# Notebook: a nanobody on an acidic helix of a MIP18 family-like protein

## The starting pose

The target is a bacterial MIP18 family-like domain-containing protein, and the binder is a nanobody of 114 residues. Every structure and every outcome here is computed, taken from a model's own judgement of the interface; nothing has been measured.

Target sequence: MSETLEMKPASEEELREALYDVVDPELGIDVVNLGLIYGIHIDDSNVATIDMTLTSAACPLTDVIEDQAKSATDGLVSELRINWVWMPPWGPDKITDDGREQLRALGFNV

Starting binder sequence: QVQLVESGGGLVQAEGSLRLSCLVSGDTDSKNTMGWYRQAPGKQREFVARILDSGRLNYADSVRGRFTISKDNSKKTLYLQMGSLQPEDTAVYYCRLRDSRSYWGQGTQVTVSS

The predicted pose of the binder on its target:
Amino acid sequence: MSETLEMKPASEEELREALYDVVDPELGIDVVNLGLIYGIHIDDSNVATIDMTLTSAACPLTDVIEDQAKSATDGLVSELRINWVWMPPWGPDKITDDGREQLRALGFNV
Amino acid sequence: QVQLVESGGGLVQAEGSLRLSCLVSGDTDSKNTMGWYRQAPGKQREFVARILDSGRLNYADSVRGRFTISKDNSKKTLYLQMGSLQPEDTAVYYCRLRDSRSYWGQGTQVTVSS
């Protein structure tokens, strides 16, 4: 009864919406608004692969972000995978208008 | 302007039930996502359940099978039916609506005693 729709593969928009719950632990801003998502791919088996980058080369953040992403997308996909990518290099121009507003509220000069 | 007001929280014994309500006021985009989140003392706010714009329901594993999210558009109200409550469910529960911006309620306390 909890499923009112036929079981269908998740859409890119549904996955992006869930990913707003995933935050960069250094900035406290979600990965969507920081422009960290370079791609969303869903295969015929409802396995999602997210092409994602980081604002810096700090290695420990990948495990935290992966855990958050898996939790946020639980029940939407059969499996979530993150493909960490570094090209093109991330820059502040990728931050959305909402992301800039949130950063300014936290005191960043953006 | 959009405002969200939660109600229905309280003290309940383990294995009990509660129904939370979230009244939405103001004009919202017809395309939106609504959900429930919770924050226990000393913990980060965590996802509980959401209704995606597509109508798909999405639950955290810790509540799947015990909680049911629903909404009544005619009453502009989002609900969370909570069953088989355990002390670990004790938290402040927040309603969220996201269209182009994110809106949060003030929260309602749920306390589950053993």

Residues are numbered sequentially along each chain, so antibody numbering schemes do not apply.

The modelled nanobody sits on a target helix carrying E13, E14, E17, A18, Y20 and D21, with the loops around K8 and around D74 to L76 at its edges. The surface is rich in acids, and the binder meets it with arginines. In CDR2, R50 pairs with D21 and R56 with E14. In CDR3, R96 pairs with D21, R98 with E17 and R101 with E101. Between these charges, the binder's L52 lies against E14, E17 and L76, T33 rests on E17, S54 hydrogen-bonds to E14, and N58 reaches the backbone of D74. One framework residue, D61, sits uneasily close to D74, which is also negative.

## CDR1 and the tip of CDR2

Round 1 makes one mutation, T to I at position 28 in CDR1. T28 has no steady contact with the target. With this mutation, the predicted association of this binder with the target seems to improve. I28 touches nothing steadily either. Elsewhere, the backbone of D53 now hydrogen-bonds to E17, though the two residues carry like charges, and T33 and R98 lose their contacts with E17. The contacts do not explain the gain. I28 is carried forward.

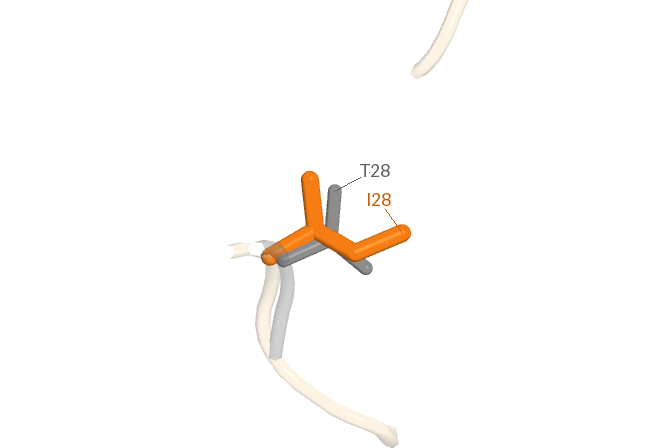
T to I at position 28, old side chain gray and new one orange, with the old binder laid onto the new pose and no target residue close enough to be drawn in blue. Dashes in these pictures mark polar contacts in a single prediction; the text follows the consensus of the predictions, so the two can differ.

Round 2 combines D to Y at position 53, S to N at position 54 and S to Y at position 100. D53 sits near E17, S54 hydrogen-bonds to E14, and S100 only grazes D98. The set is predicted to improve binding. Y53 now lies against E13 and E17, N54 keeps the bond to E14, and R98 regains its salt bridge with E17, while R101 loses its pairing with E101. Removing a negative charge from beside E17 is a likely help, though the three mutations are not separated. All three join the best design so far.

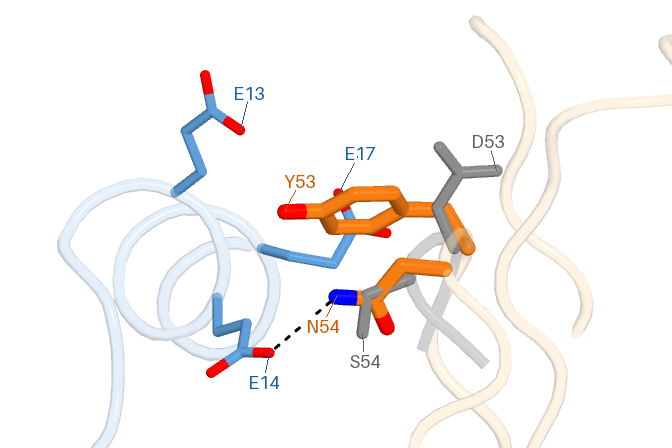
D to Y at position 53 and S to N at position 54, beside E13, E14 and E17.

## The outer strand of CDR2

Round 3 tries N to S at position 54, N to T at position 58 and Y to S at position 59. N54 bonds to E14, N58 bonds to the backbone of D74 and rests on L76, and Y59 just brushes D74 and G75. On this prediction, the set would make binding much weaker. S54 still reaches E14, but T58 keeps only L76, and Y53 loses its packing on E13 and E17. The lost polar link to D74 may contribute. The best design so far stays as it was.

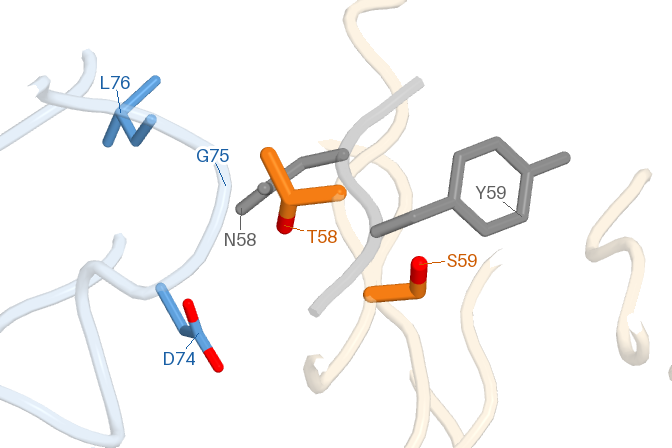
N to T at position 58 and Y to S at position 59, near D74, G75 and L76.

## The helix face: E13, E14, E17 and D21

Round 4 changes T to I at position 33, L to E at position 52 and Y to F at position 53. T33 hydrogen-bonds to E17 and rests on it, L52 lies against E14 and E17, and Y53 covers E13 and E17. With these mutations, the predicted association seems to deteriorate badly. The model no longer places the binder with confidence. E52 would add a negative charge beside two glutamates, a plausible cause. The design is dropped.

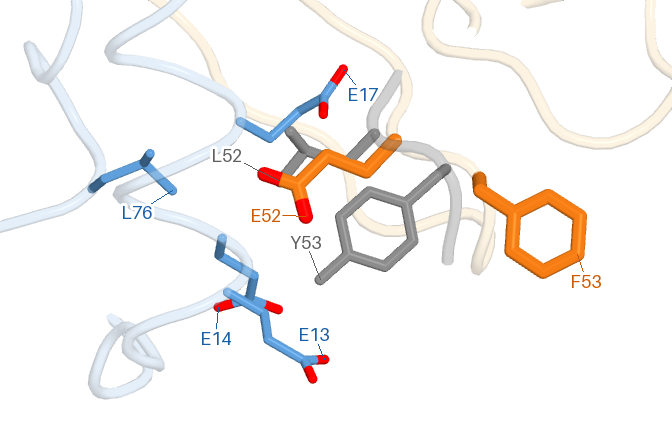
Y to F at position 53 and L to E at position 52, laid onto the earlier design's pose, with E13, E14, E17 and L76.

Round 5 brings L to A at position 52, R to N at position 56 and R to L at position 98. L52 packs against E14 and E17; R56 pairs with E14 and bonds to the backbones of K8 and P9; R98 pairs with E17 and lies on Y20. The set is predicted to impair binding severely, and no dependable pose emerges. Two positive charges facing glutamates are gone, which likely matters. Nothing is kept.

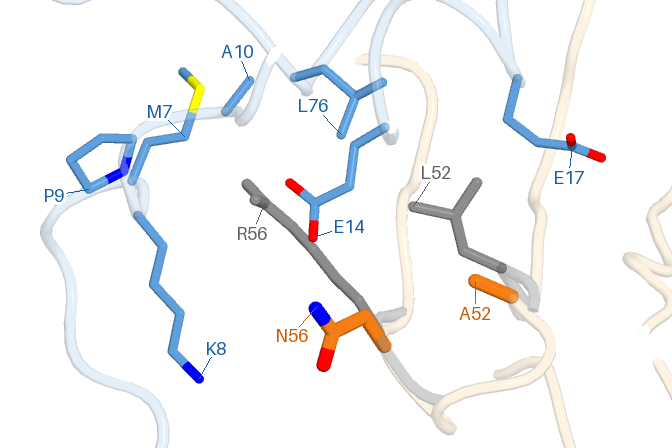
R to N at position 56 and L to A at position 52, laid onto the earlier design's pose, with M7, K8, P9, A10, E14, E17 and L76.

Round 6 takes R to K at position 50, Y to W at position 53 and R to I at position 98. R50 pairs with D21, bonds to the backbone of A72 and rests on A18; Y53 covers E13 and E17; R98 holds E17 and Y20. On this prediction, the set would make binding far weaker, with the binder's placement left uncertain. K50 keeps its charge but I98 does not, so the lost partner for E17 is one suspect. The best design so far is unchanged.

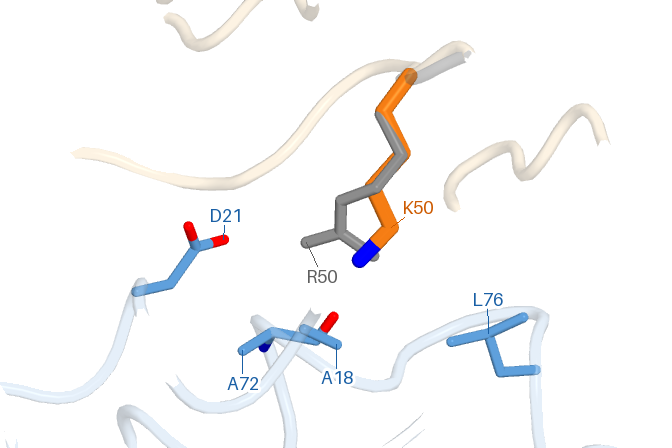
R to K at position 50, laid onto the earlier design's pose, with A18, D21, A72 and L76.

Round 7 sets Y to R at position 53, R to D at position 96 and R to Y at position 98. Y53 lies on E13 and E17, R96 pairs with D21 and bonds to the backbone of Y20, and R98 pairs with E17. With these mutations, the predicted association seems to deteriorate sharply, and the modelled pose cannot be trusted. D96 would place an acid where D21 had a positive partner, probably an unfavorable swap. None is carried forward.

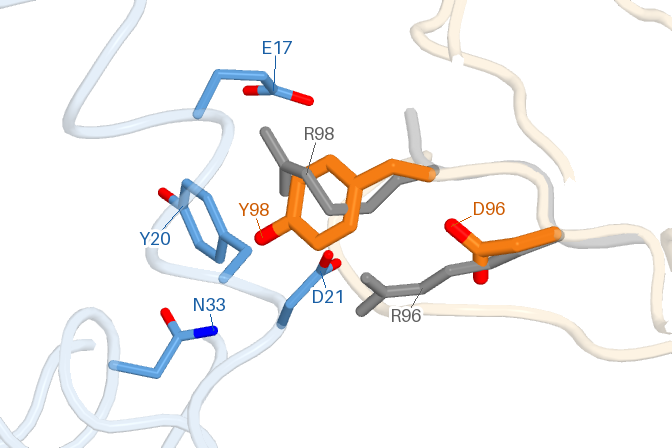
R to Y at position 98 and R to D at position 96, laid onto the earlier design's pose, with E17, Y20, D21 and N33.

Round 8 pairs two CDR1 mutations, S to A at position 30 and N to Y at position 32, with L to G at position 52. S30 and N32 have no steady contact; L52 packs against E14 and E17. The set is predicted to impair binding by a wide margin, again without a reliable pose. Glycine has no side chain to cover the helix, which may be part of the loss. The previous best remains.

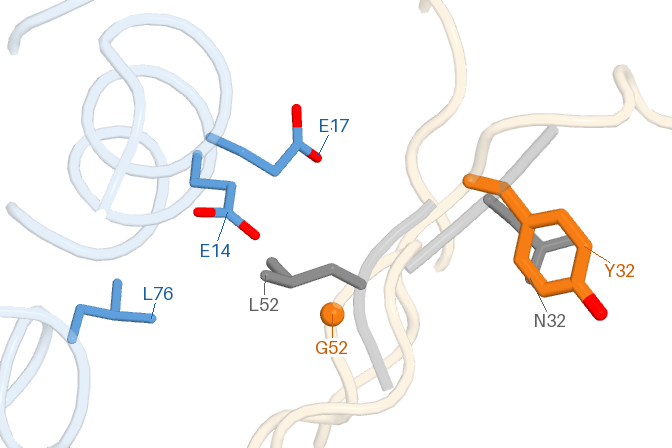
L to G at position 52 and N to Y at position 32, with E14, E17 and L76.

Round 9 tests T to Y at position 33, R to K at position 96 and Y to K at position 100. T33 bonds to E17, R96 pairs with D21 and bonds to the backbone of Y20, and Y100 skims D98. On this prediction, the set would make binding much weaker. The pose is too uncertain to read contacts from, and K96 keeps the positive charge, so the cause stays open. The mutations are set aside.

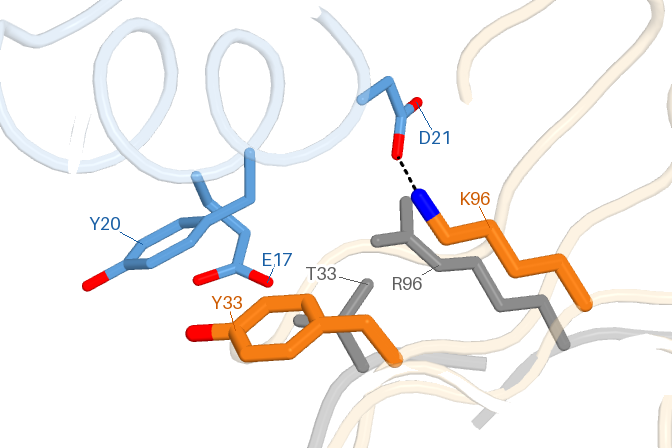
R to K at position 96 and T to Y at position 33, with E17, Y20 and D21.

Round 10 makes T to S at position 33, Y to F at position 53 and R to F at position 98. T33 and R98 both engage E17, and Y53 spans E13 and E17. With these mutations, the predicted association seems to deteriorate heavily, and the binder has no settled position. S33 retains a hydroxyl, whereas F98 cannot replace the salt bridge with E17, a likely weakness. The best design so far holds its place.

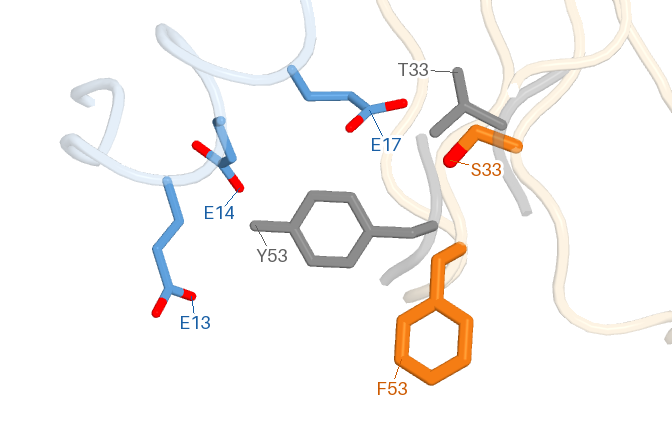
Y to F at position 53 and T to S at position 33, laid onto the earlier design's pose, with E13, E14 and E17.

Round 11 swaps Y to W at position 53, N to T at position 54 and Y to S at position 100. Y53 rests on E13 and E17, N54 bonds to E14, and Y100 lightly meets D98. The set is predicted to make no real difference to binding. W53 covers the same two glutamates, T54 keeps its bond to E14, and S100 still grazes D98; only R56's packing on L76 disappears. Like-for-like contacts fit the level result. The best design so far is retained.

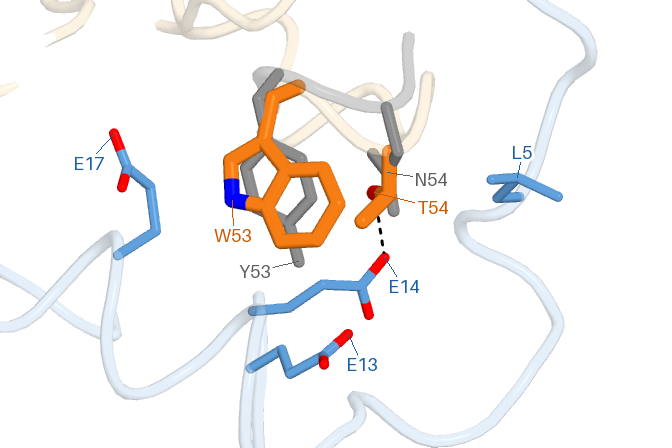
Y to W at position 53 and N to T at position 54, with L5, E13, E14 and E17.

## The D74 loop and the CDR3 arginines

Round 12 alters Y to F at position 53, N to V at position 58 and R to L at position 96. Y53 lies on E13 and E17, N58 bonds to the backbone of D74, and R96 pairs with D21. On this prediction, the set would make binding far weaker. This time the pose is readable: F53 still covers the glutamates, V58 rests on G75 and L76 without the polar link, and L96 has no steady contact. The lost charge opposite D21 is a probable factor. No change is adopted.

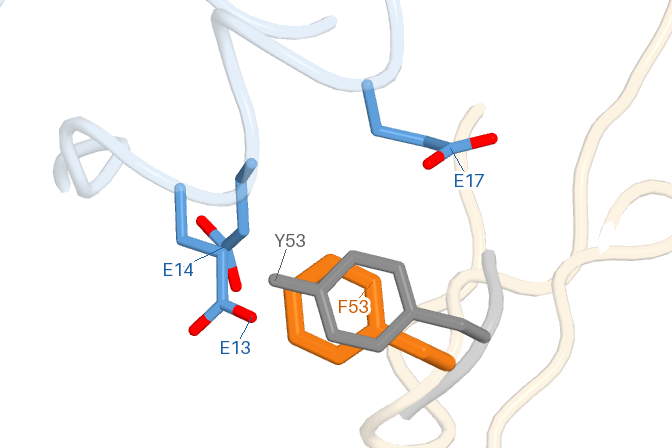
Y to F at position 53, with E13, E14 and E17.

Round 13 introduces N to I at position 58, R to W at position 98 and Y to K at position 100. N58 bonds to the backbone of D74, R98 pairs with E17 and lies on Y20, and Y100 brushes D98. With these mutations, the predicted association seems to deteriorate greatly. I58 packs on G75 and L76, and W98 on E17 and Y20, yet both former polar links are missing. Greasy contact probably does not compensate for them here. The earlier design stands.

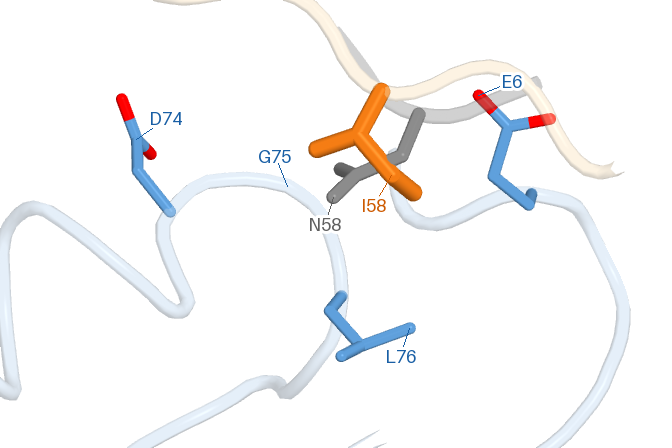
N to I at position 58, with E6, D74, G75 and L76.

## The CDR2 arginines and position 52

Round 14 converts R to K at position 50 and R to K at position 56, with Y to N at position 59. R50 serves D21 and the backbone of A72, R56 serves E14 and the backbones of K8 and P9, and Y59 touches D74 and G75 faintly. The set is predicted to impair binding strongly, and the pose is not dependable. Lysine keeps the charge but offers fewer hydrogen bonds than arginine, a possible reason. The best design so far is untouched.

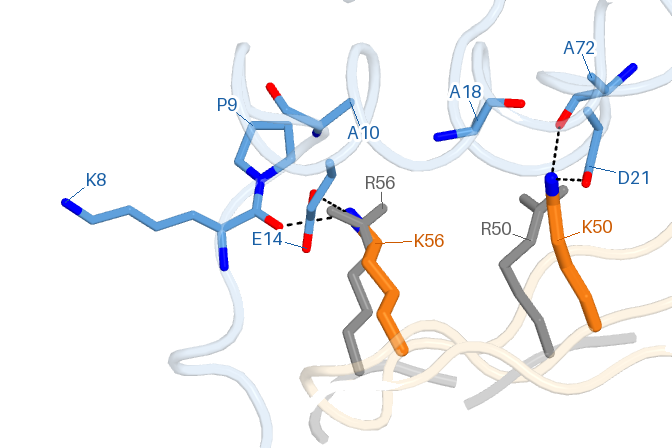
R to K at positions 56 and 50, with K8, P9, A10, E14, A18, D21 and A72.

Round 15 puts in R to I at position 50, L to Y at position 52 and Y to W at position 100. R50 pairs with D21, L52 packs on E14 and E17, and Y100 barely reaches D98. On this prediction, the set would make binding much weaker, and the model finds no convincing arrangement. I50 cannot pair with D21, a likely cost. All three are discarded.

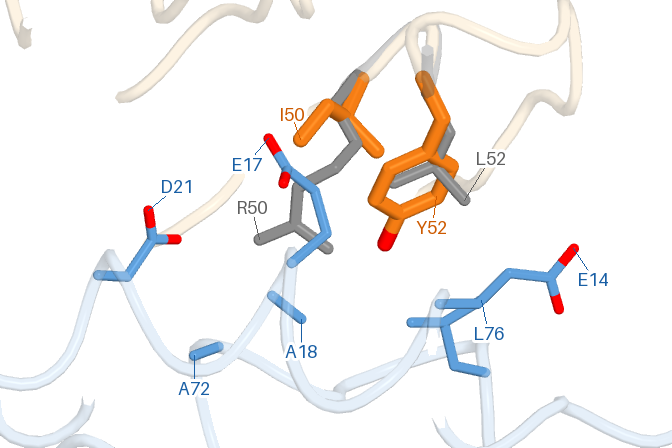
L to Y at position 52 and R to I at position 50, laid onto the earlier design's pose, with E14, E17, A18, D21, A72 and L76.

Round 16 makes a single mutation, L to V at position 52, where L52 packs on E14 and E17. With this mutation, the predicted association seems to deteriorate, plainly but less drastically than in round 15. V52 keeps E17 and loses E14. Y53 and N58 gain hydrogen bonds to E13 and E14, while N54 loses its own to E14. The smaller side chain probably covers the helix less well. L52 stays.

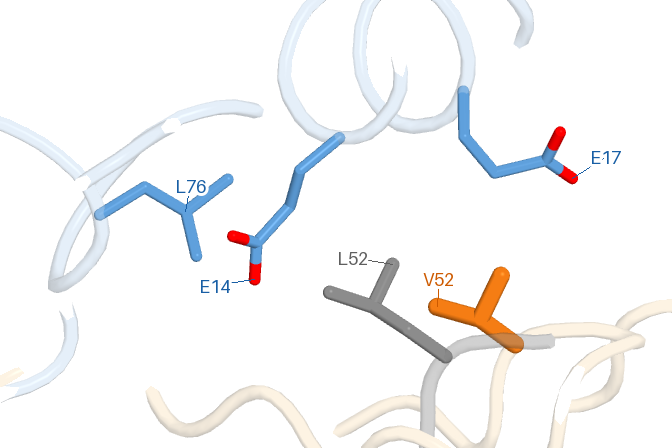
L to V at position 52, with E14, E17 and L76.

Round 17 joins L to F at position 52, R to K at position 96 and Y to S at position 100. L52 lies on E14 and E17, R96 pairs with D21 and bonds to the backbone of Y20, and Y100 just meets D98. The set is predicted to improve binding. F52 covers E14, E17 and also L76; K96 keeps the salt bridge but not the backbone bond; S100 still skims D98. Y53 gains a hydrogen bond to E13, and R101 pairs with E101 again. The larger aromatic surface at 52 may help, though the mutations are not separated. All three are carried forward.

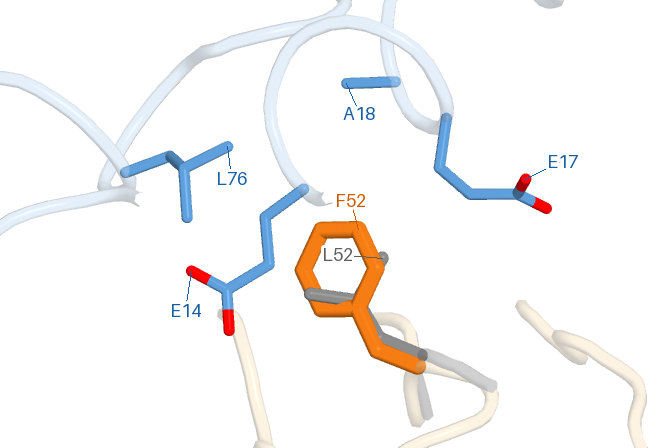
L to F at position 52, with E14, E17, A18 and L76.

## The final complex and what this target wants

The design from round 17 is the overall best, and its binding is predicted to be far stronger than the start's. It differs from the start by I28, F52, Y53, N54 and K96; position 100 is serine again.

Final binder sequence: QVQLVESGGGLVQAEGSLRLSCLVSGDIDSKNTMGWYRQAPGKQREFVARIFYNGRLNYADSVRGRFTISKDNSKKTLYLQMGSLQPEDTAVYYCKLRDSRSYWGQGTQVTVSS

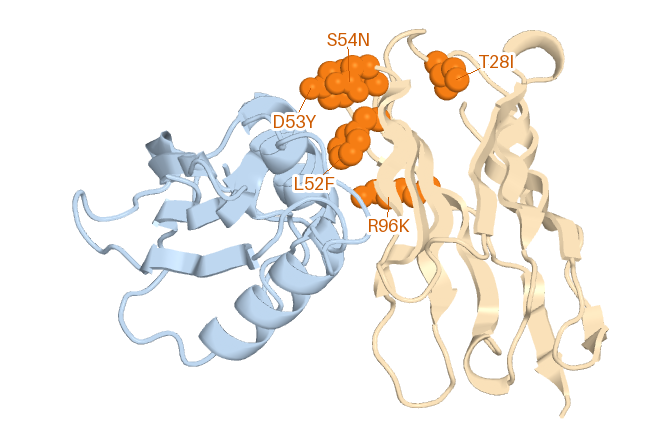
The whole final complex, target pale blue and binder pale orange, with the side chains that differ from the start as orange spheres.

The predictions favor a binder that answers an acidic helix with positive charge and covers the space between with a broad side chain. Position 98 should stay arginine, facing E17 and Y20: every uncharged replacement, aromatic or aliphatic, falls in a set predicted to be much weaker, though never alone. Position 96 seems to need a positive charge for D21; lysine appears in both a failing and a winning set, while aspartate and leucine appear only in failing ones. Positions 50 and 56 seem to want arginine itself, since even lysine does poorly there, again in company.

Position 52 seems to want size without charge. Valine alone is predicted to be worse than leucine, and phenylalanine belongs to the best set; alanine, glycine, glutamate and tyrosine all sit in poor ones, so being aromatic may not be enough by itself. Position 53 suits tyrosine, with tryptophan holding level in one set and failing in another. Phenylalanine and arginine there occur only in failing sets.

Smaller polar residues hold the edges. Asparagine at 58 links to the backbone of D74, and threonine, valine and isoleucine all lose that link in designs predicted to be weaker. Threonine at 33 is probably best left alone, while position 54 accepts serine, asparagine or threonine as a partner for E14. Position 100 touches little and tolerates serine. Isoleucine at 28 is predicted to help, for reasons the contacts do not show. Above all, the predictions advise against adding acids beside E14, E17 or D21, and against trading the arginines that face them for greasy side chains.